Student: The target is a SWIM-type domain-containing protein from the Terrabacteria group: MSKTSDALLDDPQNARAYRAMMGLIQKQLTVIVFIPGIAWVVNSTMSGKPHEYMVTKNGTWACTCPDFTKRQKPCKHIAAVKLLTEQSV

The starting nanobody, numbered sequentially along its chain, is: QVQLVESGGGLVQAEGSLRLSCLVSGDSFGFGLLGWYRQAPGKQREFVARILGDDIITYADSVRGRFTISKDNSKKTLYLQMGSLQPEDTAVYYCRLDGYYSYWGQGTQVTVSS

The predicted pose of the binder on its target:
């Protein structure tokens, strides 16, 4: 295993982005615009149970999910919204 | 490991068309986010189009309606069909894969003359 920061699974934030990609591909995450540019509803079955979370961008990204509320850092739901809405490199 | 090789660039007159191809070697083709980016002289690299899985497609506003991203899973090839080309589309076009790791191709030059 590489000891560099290039290893995706060794960086928790990269792992969340990867899980968001896979969740979107497998339709275990879906994203619905609630307020354009400001708020999105993210429906998830990735845990095996249905959950509904709100992602917001009001200066900073936030989510109502337990991962974000505990860590105050981007979760996979924020990553999913960013994958679908951002146009930057 | 993974290599991305772009082709199909060249010189074309305004309002013309080109199709870019990106051949992806390795096992990552179907498990990531594939995209096209471009960099014009003196500018920062910018997003053009991307496809996640088979059907989640996003375009930059500047190319929507003129460019079409697609892929052929059996050939491990990503495509960009570029229509209604304008001189402002002149750039080096790069293929990118975002999966476990991120990879860039070497780029292919597209030049649109007036």
């Amino acid at each position: 295993m590489s000891k560099t920061s290039d290893a995706l699974l060794d960086d928790p934030q990269n792992a969340r982005a990867y899980r968001a990609m896979m969740g979107l591909i497998q339709k275990q995450l879906t994203v619905i615009v609630f307020i354009p540019g400001i708020a999105w509803v993210v429906n998830s079955t990735m845990s095996g149970k249905p959950h509904e979370y709100m992602v917001t961008k009001n200066g900073t990204w936030a989510c109502t999910c337990p991962d974000f509320t505990k860590r105050q850092k981007p979760c996979k739901h924020i990553a999913a919204v960013k994958l679908l809405t951002e146009q930057s490199v | 490991q993974v290599q991305l090789v772009e082709s199909g660039g060249g010189l074309v007159q305004a309002e013309g068309s080109l199709r870019l191809s990106c051949l992806v070697s390795g096992d990552s083709f179907g498990f990531g986010l594939l995209g096209w980016y471009r960099q014009a002289p003196g500018k920062q690299r910018e997003f053009v189009a991307r496809i996640l899985g088979d059907d989640i497609i996003t375009y930059a506003d500047s190319v929507r309606g003129r460019f079409t991203i697609s892929k052929d899973n059996s050939k491990k090839t990503l495509y960009l069909q570029m229509g209604s080309l304008q001189p402002e589309d002149t750039a080096v076009y790069y293929c990118r894969l975002d999966g476990y790791y991120s990879y860039w191709g070497q780029g292919t030059q597209v030049t649109v003359s007036s």

Tutor: All the structures here are computed rather than measured, as is every verdict on whether binding rises, falls or holds.

Student: What does T58L in the binder's CDR2 do?

Tutor: Predicted binding is stronger. The starting nanobody has no reliable placement, whereas L58 rests against target Q87, in the C-terminal tail. Leucine's larger nonpolar surface may help seat it there. This becomes the working design.

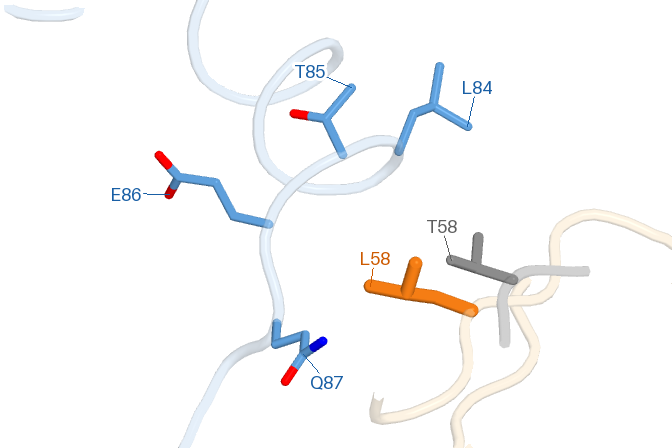
T58L beside target L84, T85, E86 and Q87, with the old side chain gray, the new one orange and target residues blue. In every panel, a dashed line is a polar contact in that particular model; only those that persist from model to model count as bonds in the text.

Student: And G53E, in the same loop?

Tutor: The modelled interaction gets weaker, so the working design keeps glycine. G53 only grazes target I25, and with glutamate the binding mode becomes uncertain. That slight contact does not explain the loss.

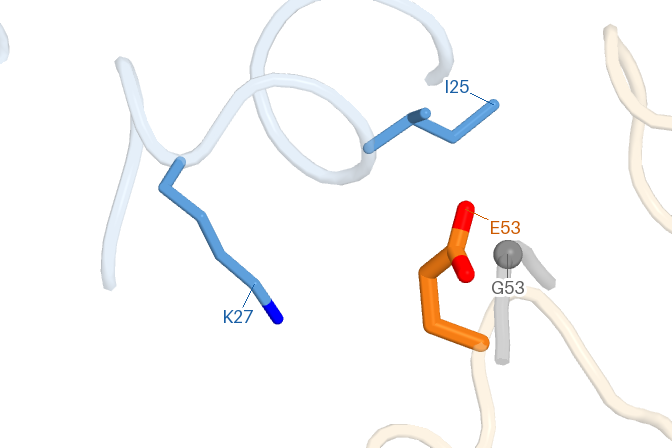
G53E with target I25 and K27.

Student: What about S102E in CDR3?

Tutor: Predicted binding is much weaker. S102 lies against target D6, so glutamate would bring two negative charges together. Repulsion may be why no dependable pose emerges. Serine stays.

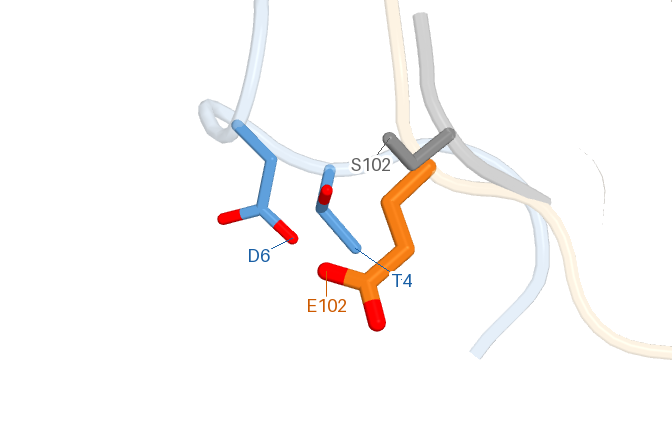
S102E laid onto the earlier pose, near target T4 and D6.

Student: How does D55N in CDR2 fare?

Tutor: It is predicted to impair binding severely, and is dropped. D55 forms a salt bridge with target K27. Asparagine is similar in size but neutral, and the variant has no clear placement, suggesting that the charge matters.

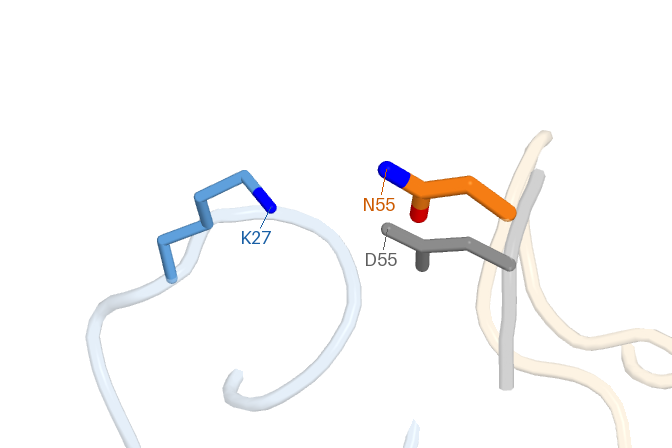
D55N with target K27.

Student: What happens with Y103L in CDR3?

Tutor: Predicted binding is essentially unchanged. Y103 leans on target K3, while leucine finds no lasting partner. The pose shifts: binder Y101 leaves target A7, but binder L58 and W104 gain target T85 and V89, which may compensate. The working design keeps tyrosine.

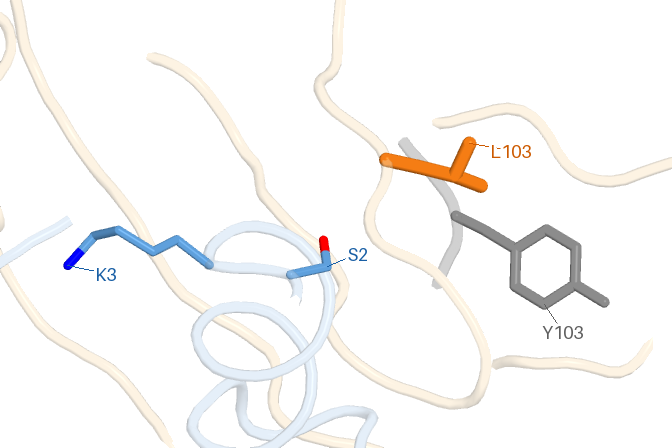
Y103L with target S2 and K3.

Student: And Y100I, also in CDR3?

Tutor: The modelled interaction holds about level, so it is not adopted. Y100 touches target L9 and shares a backbone-to-backbone hydrogen bond with L8. Isoleucine sits against target Y18 instead, and binder D61 gains a backbone hydrogen bond to Q87. One set of contacts seems to replace another.

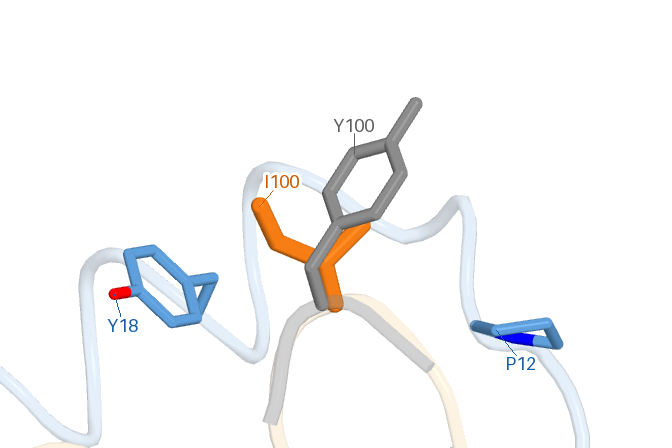
Y100I near target P12 and Y18, with the old binder laid onto the new pose.

Student: What comes of L33S+I56W, spanning CDR1 and CDR2?

Tutor: Predicted binding is weaker, and neither is kept. L33 brushes target M21 and L83, and I56 nestles against L24, but the variant cannot be placed reliably. Serine removes nonpolar surface and tryptophan may crowd the patch; either could be responsible.

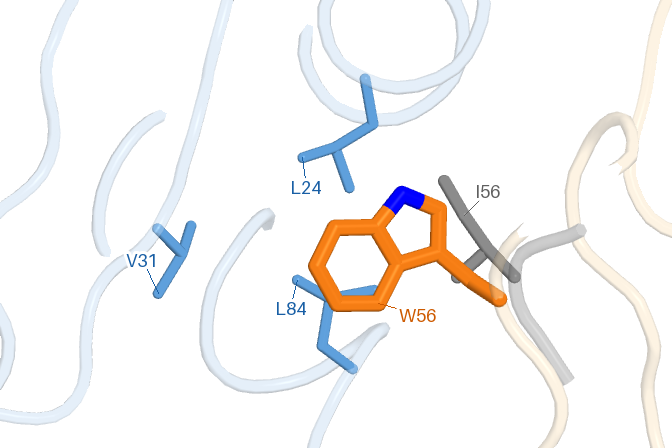
I56W with target L24, V31 and L84.

Student: How about G32E+R50S, in those same loops?

Tutor: The modelled interaction gets far weaker, and both are discarded. G32 has no regular target partner, but R50 hydrogen-bonds to the backbone of target L83 and E86. Serine is probably too short to do that, although the new glutamate could also contribute to the loss of a clear pose.

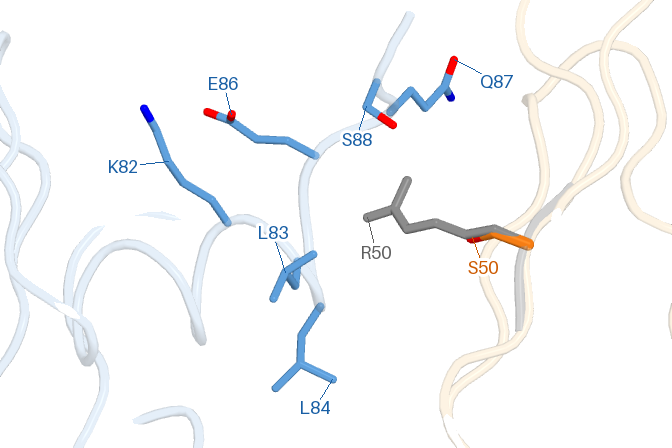
R50S laid onto the earlier pose, near target L83, E86 and their neighbours.

Student: What does L52F+D98N do, in CDR2 and CDR3?

Tutor: The pair is predicted to impair binding greatly and is set aside. L52 fits among target M21, L24 and I25, while D98 just skims M21. No convincing pose remains. A rigid ring may suit that hydrophobic patch poorly, but its effect cannot be separated from losing the aspartate's charge.

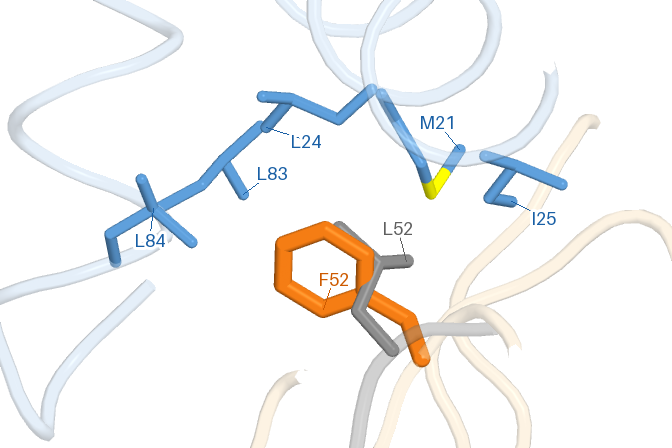
L52F with target M21, L24, I25, L83 and L84.

Student: And G99D+Y100D in CDR3?

Tutor: Predicted binding is far weaker, with no settled pose, so both are left behind. G99 lies lightly against target L8, Y18 and M21, and Y100 engages L8 and L9. Two carboxylates would plausibly be costly to bury against such a nonpolar surface.

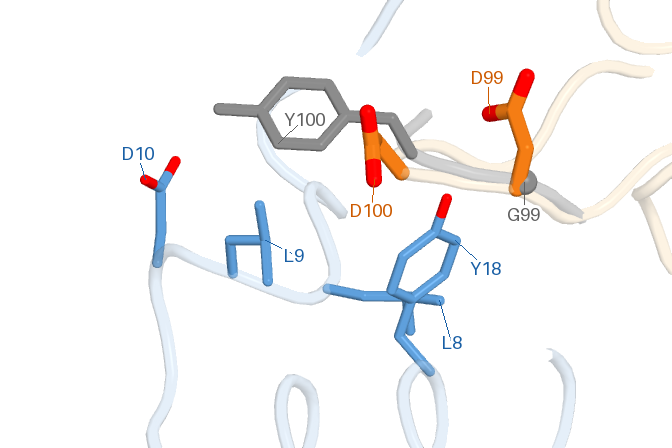
G99D+Y100D laid onto the earlier pose, near target L8, L9, D10 and Y18.

Student: What about R50D by itself?

Tutor: The modelled interaction gets much weaker, and the placement becomes uncertain. Arginine can donate hydrogen bonds to the backbone carbonyls of target L83 and E86, whereas aspartate is short and normally only accepts them. This fits the earlier result involving serine and shows that changing R50 alone is enough. It stays.

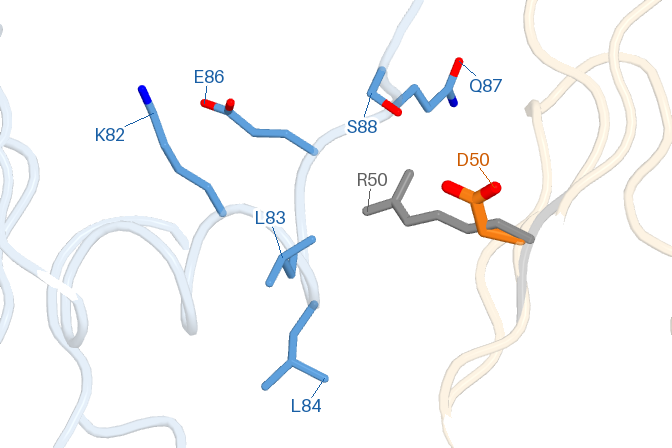
R50D laid onto the earlier pose, near target L83, E86 and their neighbours.

Student: How does L58G turn out?

Tutor: Predicted binding is drastically weaker. Glycine removes the side chain that meets target Q87, and, as with the original threonine, there is no trustworthy pose. Nonpolar bulk seems useful here, so leucine remains.

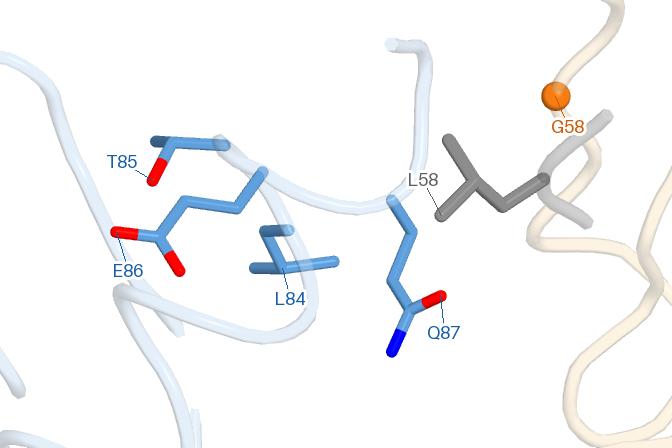
L58G with target L84, T85, E86 and Q87.

Student: What happens with S28T+F31I+S102R, across CDR1 and CDR3?

Tutor: Together they are predicted to improve binding, and all three enter the working design. Position 28 makes no persistent contact before or after. I31 lightly touches target M22 and I25, where F31 had no partner, and R102 loses serine's contact with D6. These small changes do not reveal which substitution helps.

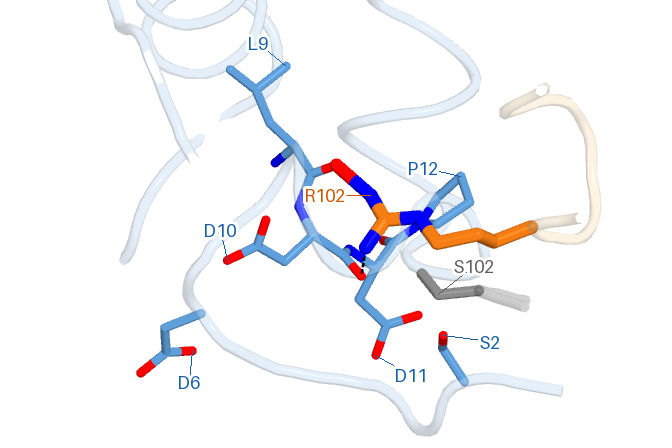
S102R with target D6, L9, D10, D11 and their neighbours.

Student: And G53E+G99L, in CDR2 and CDR3?

Tutor: The modelled interaction gets stronger, and both are carried forward. E53 lies more firmly against target I25 than glycine does, and L99 adds a light touch on L8 to the one on Y18. Binder R50 and L52 gain packing with target L83, and L58 with T85, while I56 loses L84.

Student: Yet G53E alone is predicted to impair binding.

Tutor: Yes, in an earlier background. Leucine may outweigh a cost by suiting the nonpolar surface, or the intervening substitutions may let glutamate fit. This step cannot distinguish the two.

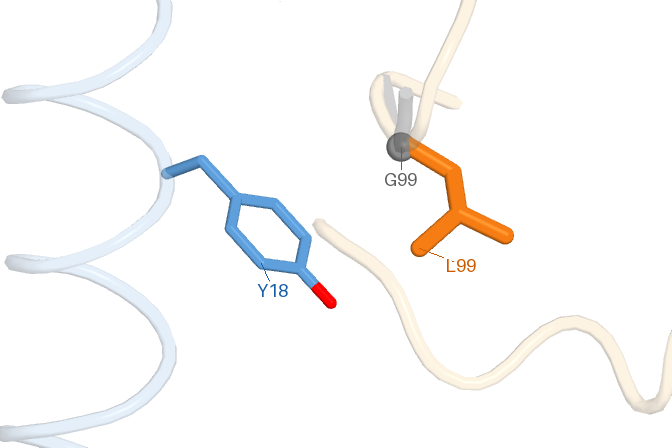
G99L near target Y18, with the old binder laid onto the new pose.

Student: What does L58T+Y100F do?

Tutor: Predicted binding is much weaker, so the working design stands. L58 sits against target L84 and T85, whereas threonine only grazes L83 and L84. F100 keeps tyrosine's contact with target L9 but loses Y18, and binder R50 stops packing against L83. The earlier results at 58 make threonine a suspect, though removing the tyrosine hydroxyl may matter too.

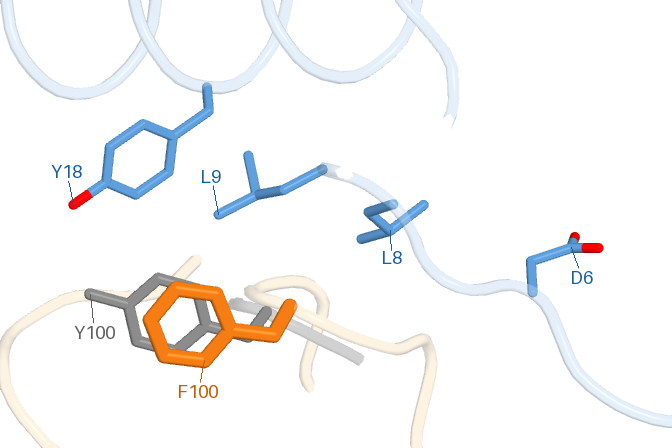
Y100F with target D6, L8, L9 and Y18.

Student: What about R102S, restoring the original residue?

Tutor: It is predicted to improve binding and joins the working design. R102 only brushes target L8, and serine has no stable partner, but the pose shifts. Binder Q1 gains a backbone hydrogen bond to target T4, V2 meets L8, and D27 hydrogen-bonds to the backbone of S5. Binder D61 loses its bonds to Q87, and R50 its packing with L83. A small residue may let the nanobody settle against the target's N-terminal helix, so arginine may not have driven the earlier triple's gain.

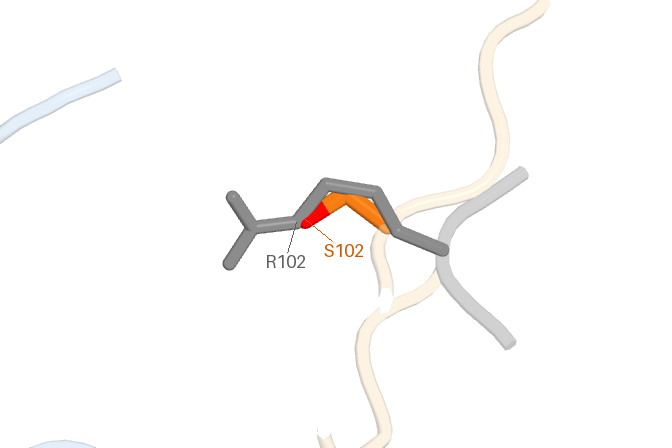
R102S, with the old binder laid onto the new pose and no target residue close enough to draw.

Student: And G26W+I31Y+Y101R, in CDR1 and CDR3?

Tutor: The modelled interaction gets far weaker, and none is kept. Position 26 stays out of contact. I31 fits against target S5, L8 and Y18, all of which tyrosine loses. Y101 touches target N14 and makes a backbone hydrogen bond to it, while arginine merely skims L8. Binder Y100 gains L9 and Y18, but the new contacts of Q1, V2 and D27 vanish. The grip on the N-terminal helix seems to loosen, with no single substitution clearly to blame.

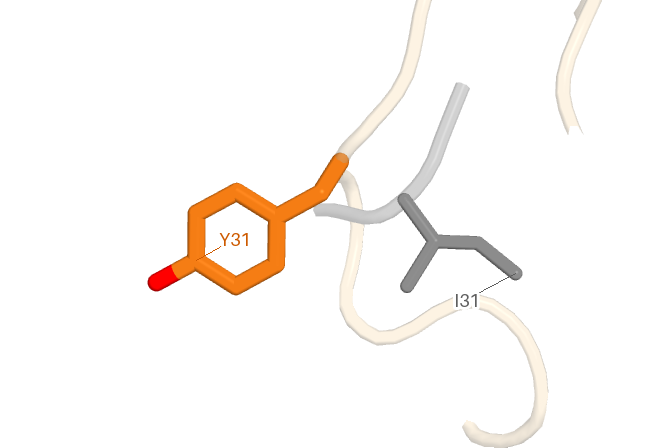
I31Y, with the old binder laid onto the new pose and no target residue close enough to draw.

Student: Which design is best overall?

Tutor: The one carrying S28T+F31I+G53E+T58L+G99L. Its predicted binding is far stronger than the start's, and its modelled interface is well defined.

Its sequence is: QVQLVESGGGLVQAEGSLRLSCLVSGDTFGIGLLGWYRQAPGKQREFVARILEDDIILYADSVRGRFTISKDNSKKTLYLQMGSLQPEDTAVYYCRLDLYYSYWGQGTQVTVSS

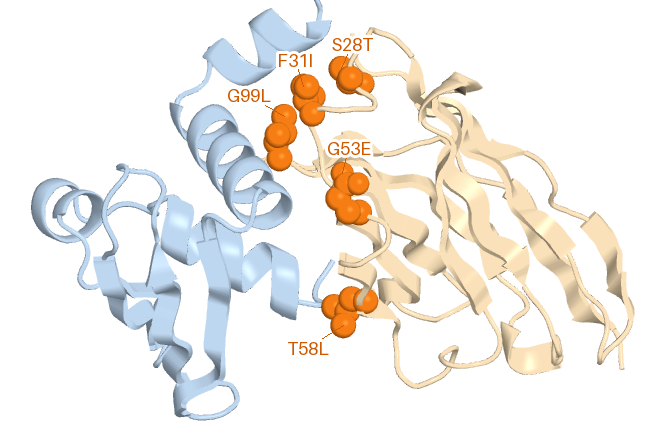
The final complex, with the target pale blue, the binder pale orange and side chains that differ from the start as orange spheres.

Student: So what does this target want from a binder?

Tutor: The predictions favor aliphatic side chains against its hydrophobic helices. Binder I31 and L99 cover target L8 and Y18, while L33, L52 and I56 share the patch formed by M21, L24, I25 and L83. Leucine is also preferred at binder 58, although it has no clear contact in the final pose.

Around these, they favor arginine at binder 50 for the backbone of target L83 and E86, and a negative charge at 55 for K27. In the final model, binder Q1 and D27 hydrogen-bond to the target's N-terminal helix, tyrosines 100, 101 and 103 gather around N14, and aromatic framework residues meet Q87 and V89.

They favor a small, neutral residue at binder 102, and disfavor replacing R50, neutralizing D55 or shrinking L58. Acids at 99 and 100 and larger aromatics at 31, 52 and 56 also look unfavorable, though that evidence comes only from combined substitutions.